# Fitting a minibinder to a phosphatase surface of mixed chemistry

A protein surface that mixes oily and charged groups poses two problems at once. Nonpolar side chains need a close fit, while charged ones need partners to make up for the water they lose. The site here, on a TIGR01244 family phosphatase from Cyanophyceae, offered methionines, prolines and leucines alongside arginines and lysines.

Target sequence: MVQPKALADDFSVSPQLTEADFAELAAAGYKTVINNRPDGEEPGQLTAAAAQQLAQAQGLNYVHIPVKMPELTPAIVDQFSAAMADNPGPILAHCKSGTRSCLLWTLVAAKHNTMPLEELMQHTAQSGYDLTRMRPLIEQYINAG

Starting minibinder: QYADEERILREVEARLEDPEALPTAASLHFELHIARERGEVSEATFEAVRAYLKDYLEEFQEELDDEADEQ

This is the structural model for those sequences.
Amino acid sequence: MVQPKALADDFSVSPQLTEADFAELAAAGYKTVINNRPDGEEPGQLTAAAAQQLAQAQGLNYVHIPVKMPELTPAIVDQFSAAMADNPGPILAHCKSGTRSCLLWTLVAAKHNTMPLEELMQHTAQSGYDLTRMRPLIEQYINAG
Amino acid sequence: QYADEERILREVEARLEDPEALPTAASLHFELHIARERGEVSEATFEAVRAYLKDYLEEFQEELDDEADEQ
Repeated sequence: MVQPKALADDFSVSPQLTEADFAELAAAGYKTVINNRPDGEEPGQLTAAAAQQLAQAQGLNYVHIPVKMPELTPAIVDQFSAAMADNPGPILAHCKSGTRSCLLWTLVAAKHNTMPLEELMQHTAQSGYDLTRMRPLIEQYINAG
Repeated sequence: QYADEERILREVEARLEDPEALPTAASLHFELHIARERGEVSEATFEAVRAYLKDYLEEFQEELDDEADEQ
């Protein structure tokens, strides 16, 4: 059973979803799933295509924005920001562990000056995602320009 | 103004010599893409540095996923 970690009122993150999780998310009131995990990271991993079918069967919007760290760019952060704005919440985003999805949310929140970076870092740590080692990357993104 | 490929690679290599090489590689990756968008690095330099960082970033991803599983 998935246990999403709320980062904001309408936004949560989780590890990889299983087939059974889609009905549970719909019953819990989620409206959108954003999948940040590339297909094929593990044997037997639920594919984005299969997950999209499961989400559709439950009336959930499904967006696949695959992110590997070597491919994490400002353009992908912008794509993730747009997906959050263009899809109904509550939103559940996931990857393998939830960390990449949490980082994407944090980058968007930091760029939009939603709260001070120190507060964001404490907030995500309290949700189980220690982004301390990512601070230089986050500062680089905020200070770009 | 562009810097030559060898100088930039030496600077990247120097920044990756410390124990925190993996998170440093993530910051350099964003720097690289920002520099490309501003026309501050050539495409050849962009590709060389991106290729150099790839293994560091893959290793960092694995560490971050493992750390989350330990929570």

The binder's second helix lay across target Pro74 and the stretch from Pro136 to Ala144. Its third helix ran past target Met69 and Pro70 toward Arg100 and Arg133. Each mutant was compared with the parent, meaning the best binder up to that point. Every structure and effect described here came from a computer prediction, not an experiment.

## R38N/F46Y/Q61D

Binder Gln61 hydrogen-bonded to target Glu41 and the Met69 backbone, and rested against Arg100. Arg38 only grazed the target, and Phe46 had no lasting contact.

The mutant was less likely to bind, by the model. Asp61 formed a salt bridge with target Lys68, but lost both hydrogen bonds and put a negative charge near Glu41, a plausible source of repulsion.

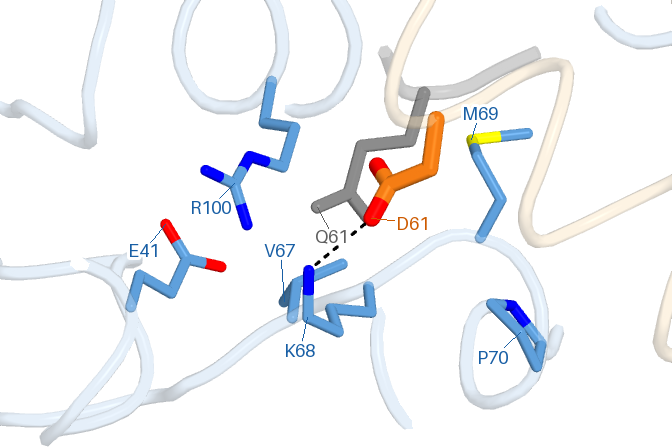
Q61D near target Glu41, Lys68 and Met69, with the old side chain gray, the new one orange and target residues blue. Throughout, dashed lines are the polar contacts of just the one model drawn; only those that persist from model to model count as bonds in the text.

## P23T/E31D/R38L

Binder Pro23 leaned on target Arg133, Glu31 lay against Gln140, and Arg38 skimmed Ala144.

Predicted binding became less likely. Thr23 added contact with target Pro136, and Asp31 hydrogen-bonded to Gln140, while binder Glu20 lost its salt bridge to Arg133. These shifts gave no clear explanation.

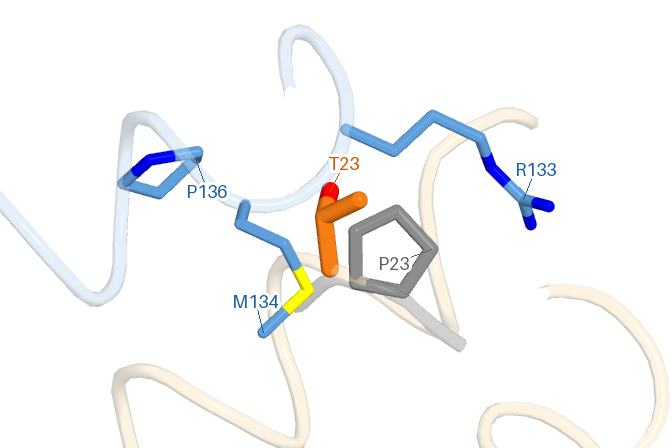
P23T beside target Arg133, Met134 and Pro136.

## F30L/I34L/D69S

Binder Phe30 filled a largely nonpolar patch including target Leu72, Pro74, Leu137 and Tyr141. Ile34 touched Ala144, and the binder's Asp69 brushed target Ser97.

The model rated this mutant about level with the parent. Leu30 covered less of the patch, but Leu34 reached target Pro74, so an aromatic ring at position 30 appeared dispensable.

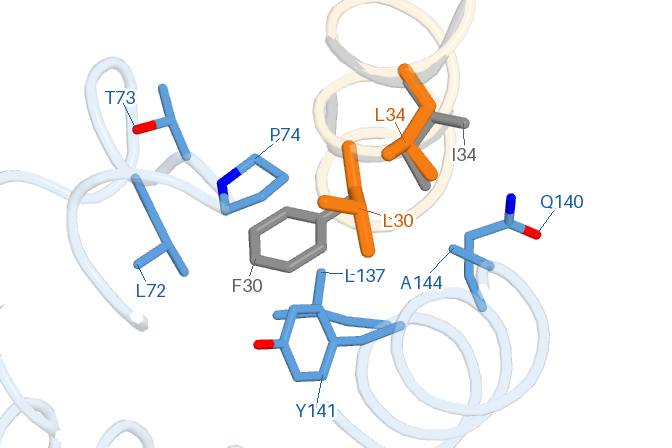
F30L and I34L among target Pro74, Leu137, Tyr141 and Ala144.

## E63V/L64E/D65S

Binder Glu63 paired with target Arg133, and Leu64 nestled against Thr99 and Met134. Asp65 made a salt bridge to target Arg100 and a hydrogen bond to Ser97.

Binding was far less likely, by the model, which could not place the binder reliably. Removing the arginines' partners and putting a charge against a methionine could each have contributed.

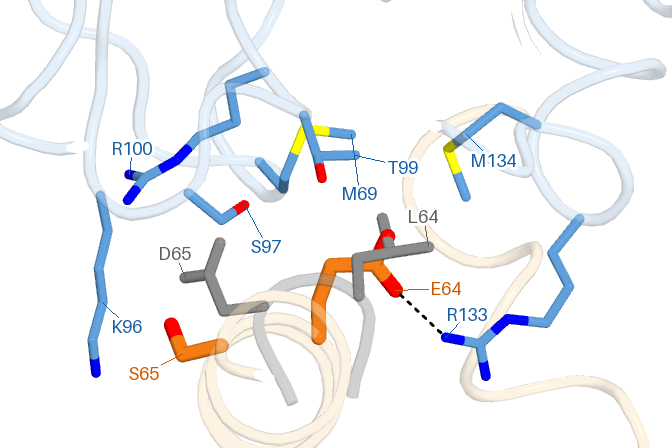
L64E and D65S near target Ser97, Thr99, Arg100 and Met134.

## S27M/F30M/I34F

Along the binder's second helix, Ser27 touched target Pro136, Phe30 occupied the nonpolar patch, and Ile34 met Ala144.

This mutant was far more likely to bind, by the model, and became the parent. Met27 extended to target Gln140, Met30 lay among Pro74, Leu137, Gln140 and Tyr141, and Phe34 spanned Pro74, Tyr141 and Ala144. A flexible chain at 30 with a ring one turn along may have covered the surface better, though no mutation was tested alone. The binder's Glu20 salt bridge disappeared here too, suggesting it was expendable.

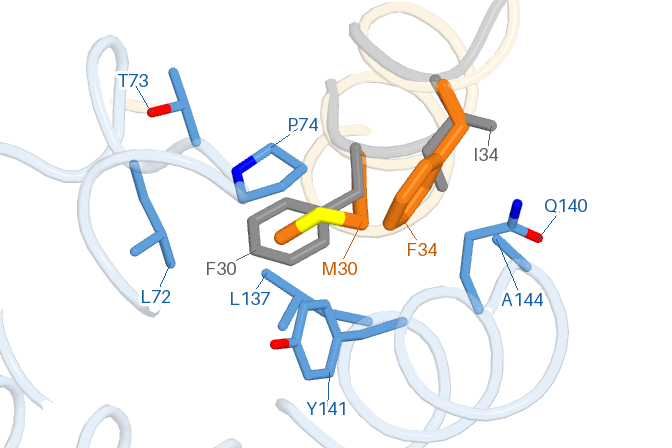
F30M and I34F against target Pro74, Leu137, Tyr141 and Ala144.

## F34V/D65H/E67W

Binder Phe34 covered target Pro74, Tyr141 and Ala144, while Asp65 and Glu67 paired with target Arg100 and Arg133, respectively.

The predicted chance of binding fell steeply, and no dependable complex emerged. Valine offers much less surface than phenylalanine, and neither histidine nor tryptophan supplies a negative charge, so both helices probably suffered.

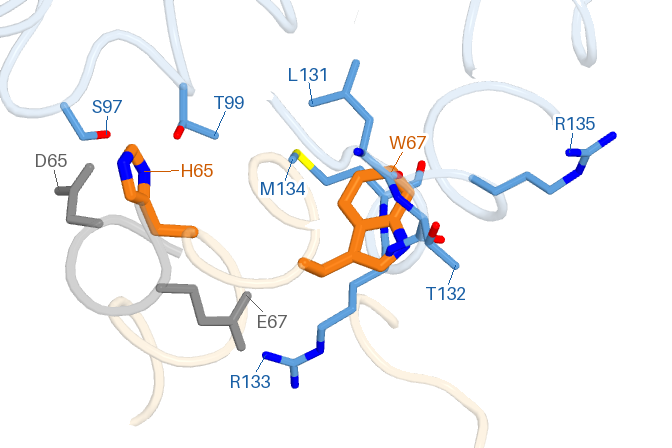
D65H and E67W overlaid on the parent's pose, near target Ser97, Thr99 and Arg133.

## L22M/M30Y/L57Y

Binder Leu22 was at the fringe of target Arg133, Met30 sat in the nonpolar patch, and Leu57 pressed against Met69 and Pro70.

The model judged binding much less likely and left the binder's position uncertain. Phenylalanine had fitted at 30 earlier, so the trouble may have been tyrosine's hydroxyl, crowding beside Phe34, or the extra bulk at 57.

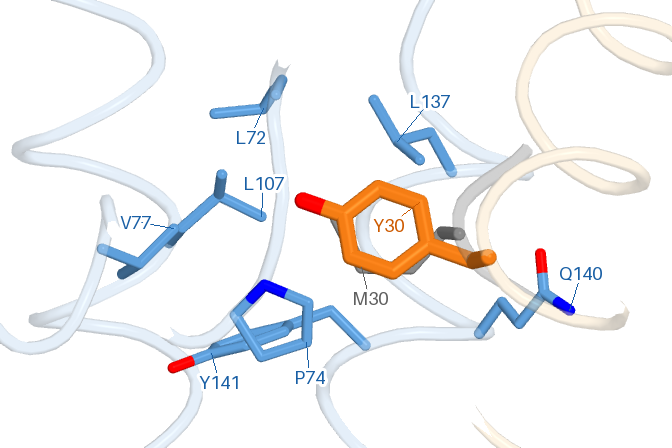
M30Y amid target Leu72, Pro74, Leu137 and Tyr141.

## K54Q/F60L/Q61N

Binder Lys54 touched target Pro70, Phe60 lay across Met69, Arg133 and Met134, and Gln61 hydrogen-bonded to Glu41 and the Met69 backbone.

The modelled likelihood of binding hardly moved, and the parent stayed. Leu60 still met both target methionines. Asn61 kept the backbone hydrogen bond but not the one to Glu41, suggesting that a shorter neutral amide could serve.

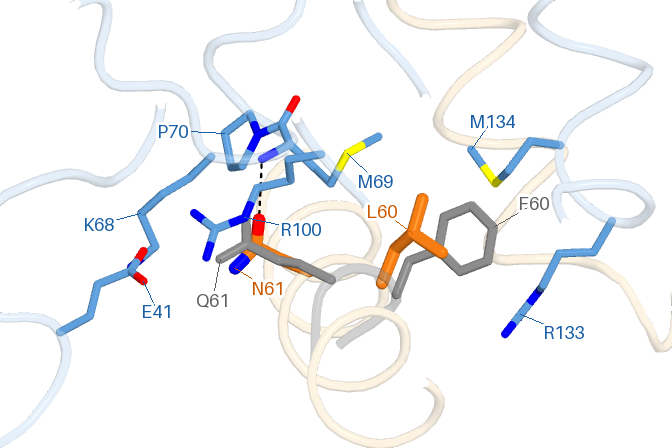
Q61N and F60L near target Glu41, Met69 and Met134.

## Y2S/D18T/D69A

Binder Tyr2 sat in the first helix, Asp18 in a loop and Asp69 near the chain's end. None held a persistent contact with the target.

By the model, the mutant was more likely to bind, and it took over as parent. The new residues also stayed off the target, leaving the gain unexplained by contacts.

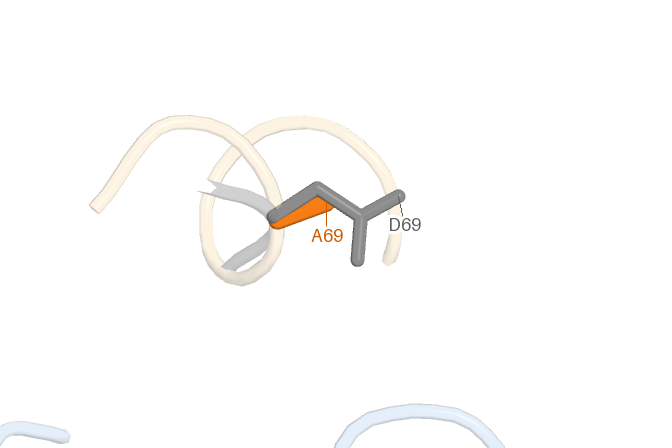
D69A on the binder, with no target residue near enough to show.

## E37M/F46L/R50M

Binder Glu37 made glancing contact with target Pro74, while Phe46 and Arg50 lay outside the interface.

The mutant was about as likely to bind as its parent, by the model, and was not kept. Met37 settled onto target Pro74 and Met50 grazed Pro70, but binder Met30 slipped off Leu137. Extra nonpolar surface at the rim seemed to add little.

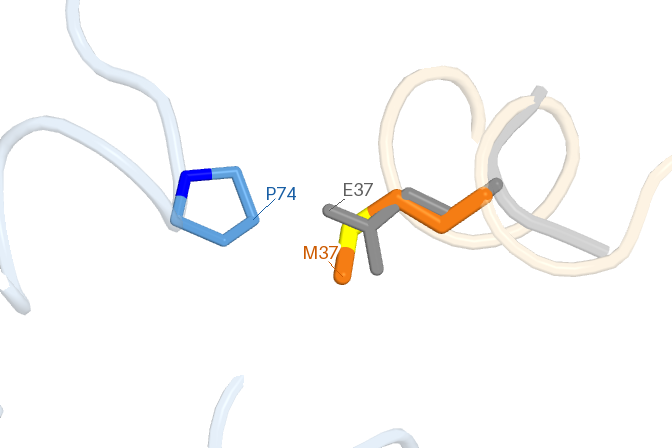
E37M next to target Pro74.

## Y52K/Q61D/E63D

Binder Gln61 hydrogen-bonded to target Glu41 and the Met69 backbone, and Glu63 paired with Arg133. Tyr52 had no regular partner on the target.

The model found binding less likely. Asp63 kept its salt bridge and Asp61 the backbone bond, but the Glu41 bond was lost, and binder Asp65 now sat near that glutamate. Since asparagine at 61 had been tolerated, negative charge in this corner was the likelier problem.

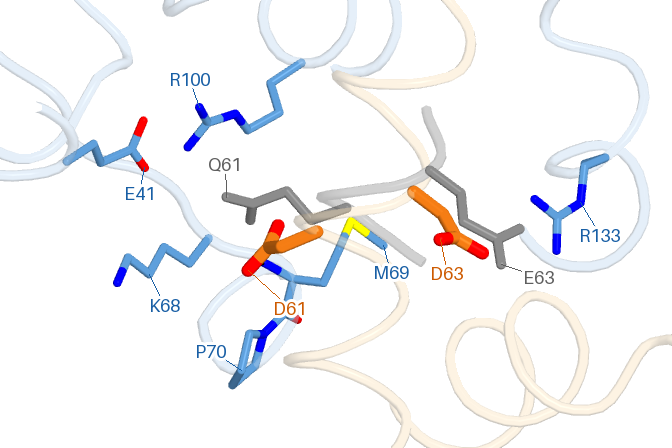
Q61D and E63D with target Glu41, Met69, Arg100 and Arg133.

## P23L/A26R/E31L

Binder Pro23 rested on target Arg133, Ala26 on Leu137, and Glu31 on Gln140.

Binding became far less likely in the prediction, with no trustworthy arrangement of the chains. A long, charged arginine may not have fitted where alanine's methyl group met the target's leucine, although the other mutations could share the blame.

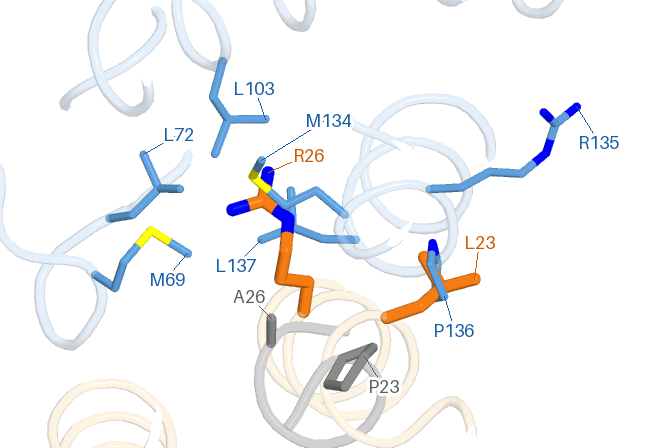
A26R and P23L overlaid on the parent's pose, near target Met134, Pro136 and Leu137.

## E13R/M27R/L64I

Binder Met27 stretched over target Pro136 and Gln140, and Leu64 touched Met134. Glu13 was clear of the interface.

The model saw no real change in the likelihood of binding, so the parent remained. Arg27 made the same contacts as methionine, probably through its long hydrocarbon stem. Ile64 kept target Met134 and added Thr99.

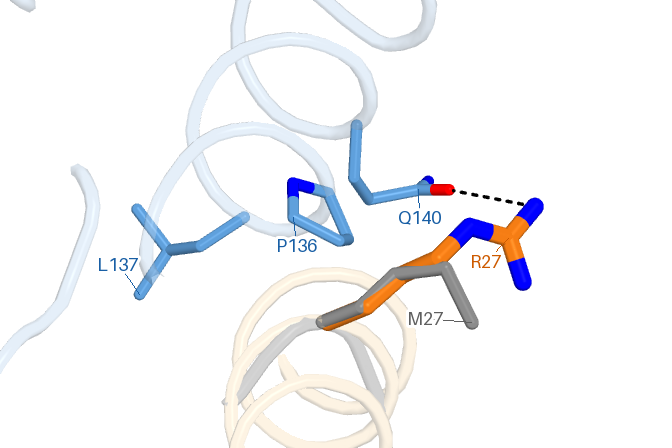
M27R alongside target Pro136, Leu137 and Gln140.

## A26D/M27Y/E31F

Binder Ala26 faced target Leu137, Met27 lay on Pro136 and Gln140, and Glu31 also met Gln140.

This combination was far less likely to bind, by the model. The new residues kept the same neighbors, but binder His29 lost its hydrogen bond to the target's Leu72 backbone, and Met30 left Tyr141. Pressing a charged aspartate against leucine was probably costly, and the added rings may have nudged the helix.

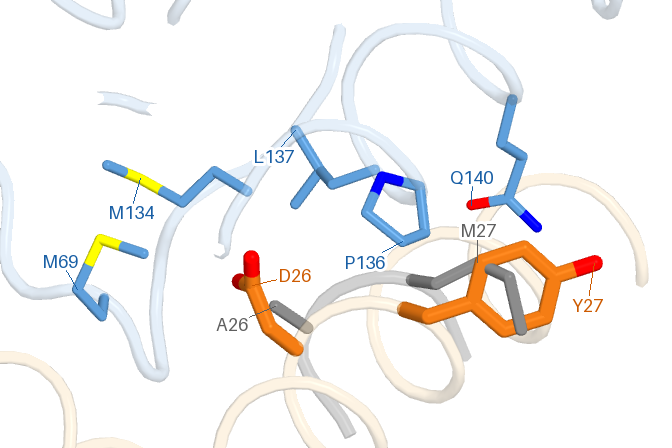
M27Y and A26D near target Pro136, Leu137 and Gln140.

## F34L/E58P/E63N

Binder Phe34 spanned target Pro74, Tyr141 and Ala144. Glu58 touched target Pro70, and Glu63 paired with Arg133.

The modelled chance of binding dropped sharply, and the docking was too uncertain to read. Proline tends to disrupt helices, and asparagine cannot form a salt bridge. Leu34 had been tolerated in the starting background, making it a less obvious culprit.

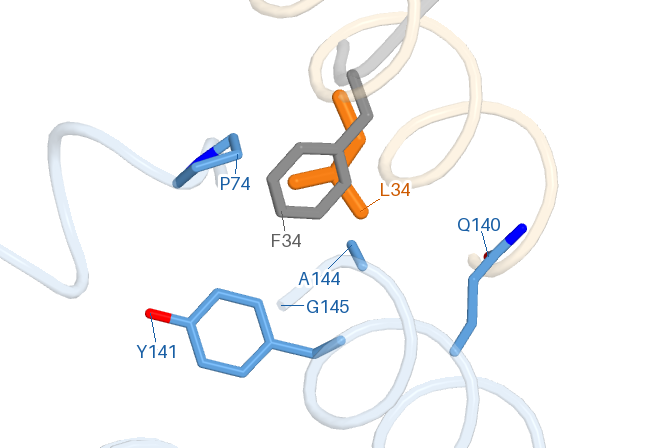
F34L near target Pro74, Tyr141 and Ala144.

## M30V/H33T/E58F

Binder Met30 occupied the nonpolar patch, His33 lay against target Thr73 and Pro74, and Glu58 touched Pro70.

Binding was predicted to be about as likely as before, and the parent stood. Val30 lost target Pro74 but held Leu137, Gln140 and Tyr141. Thr33 preserved histidine's contacts, and Phe58 added target Lys68. These positions seemed to accept a range of sizes.

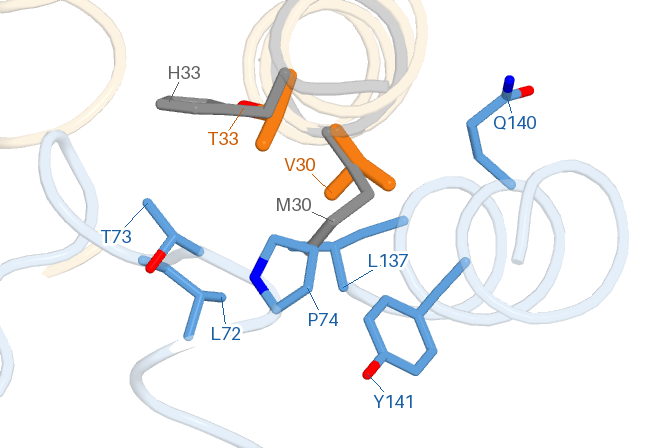
M30V and H33T beside target Thr73, Pro74, Leu137 and Tyr141.

## L57F/E63Q/D65S

Binder Leu57 sat against target Met69 and Pro70, while Glu63 and Asp65 formed salt bridges with target Arg133 and Arg100, respectively.

The model made this mutant much less likely to bind and settled on no credible complex. Glutamine and serine can hydrogen-bond but cannot balance an arginine's charge, and the ring at 57 may have been too bulky.

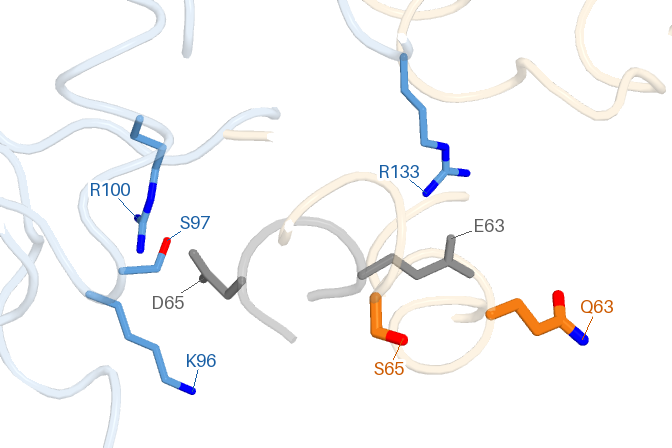
D65S and E63Q overlaid on the parent's pose, near target Ser97, Arg100 and Arg133.

## What this target wanted from a binder

The best design combined S27M/F30M/I34F with Y2S/D18T/D69A. It had a confidently predicted interface and was far more likely to bind than the starting design, by the model.

Its sequence: QSADEERILREVEARLETPEALPTAAMLHMELHFARERGEVSEATFEAVRAYLKDYLEEFQEELDDEAAEQ

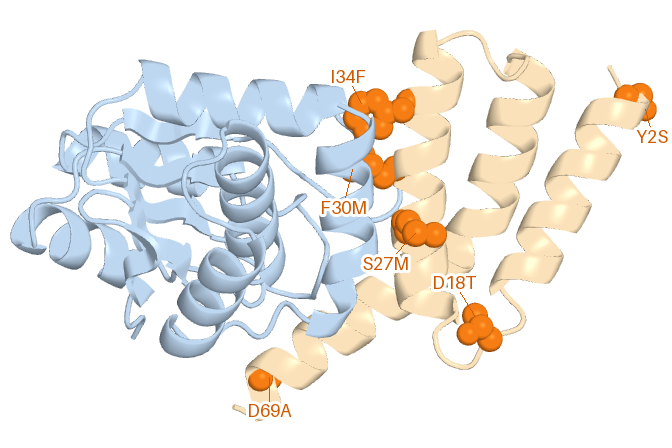
The final complex, with the target pale blue, the binder pale orange and side chains that differ from the start as orange spheres.

Because mutations came in groups, each positional preference is an inference. On the binder's second helix, the predictions favored nonpolar coverage of target Pro74, Leu137, Tyr141 and Ala144, with phenylalanine at 34 and methionine or another aliphatic residue at 30. They also favored small Ala26 and a long, flexible chain at 27. His29 supplied hydrogen bonds to the target backbone.

On the third helix, they favored leucine at 57, nonpolar residues at 60 and 64 against the target's methionines, and a neutral amide at 61. Acids at 63, 65 and 67 complemented target Arg133 and Arg100, and every mutant that removed one was predicted to be far less likely to bind.

The predictions argued against charge at 26 or 64, aspartate at 61, tyrosine at 30, rings at 57, proline within the third helix, and replacing Pro23 or Glu31.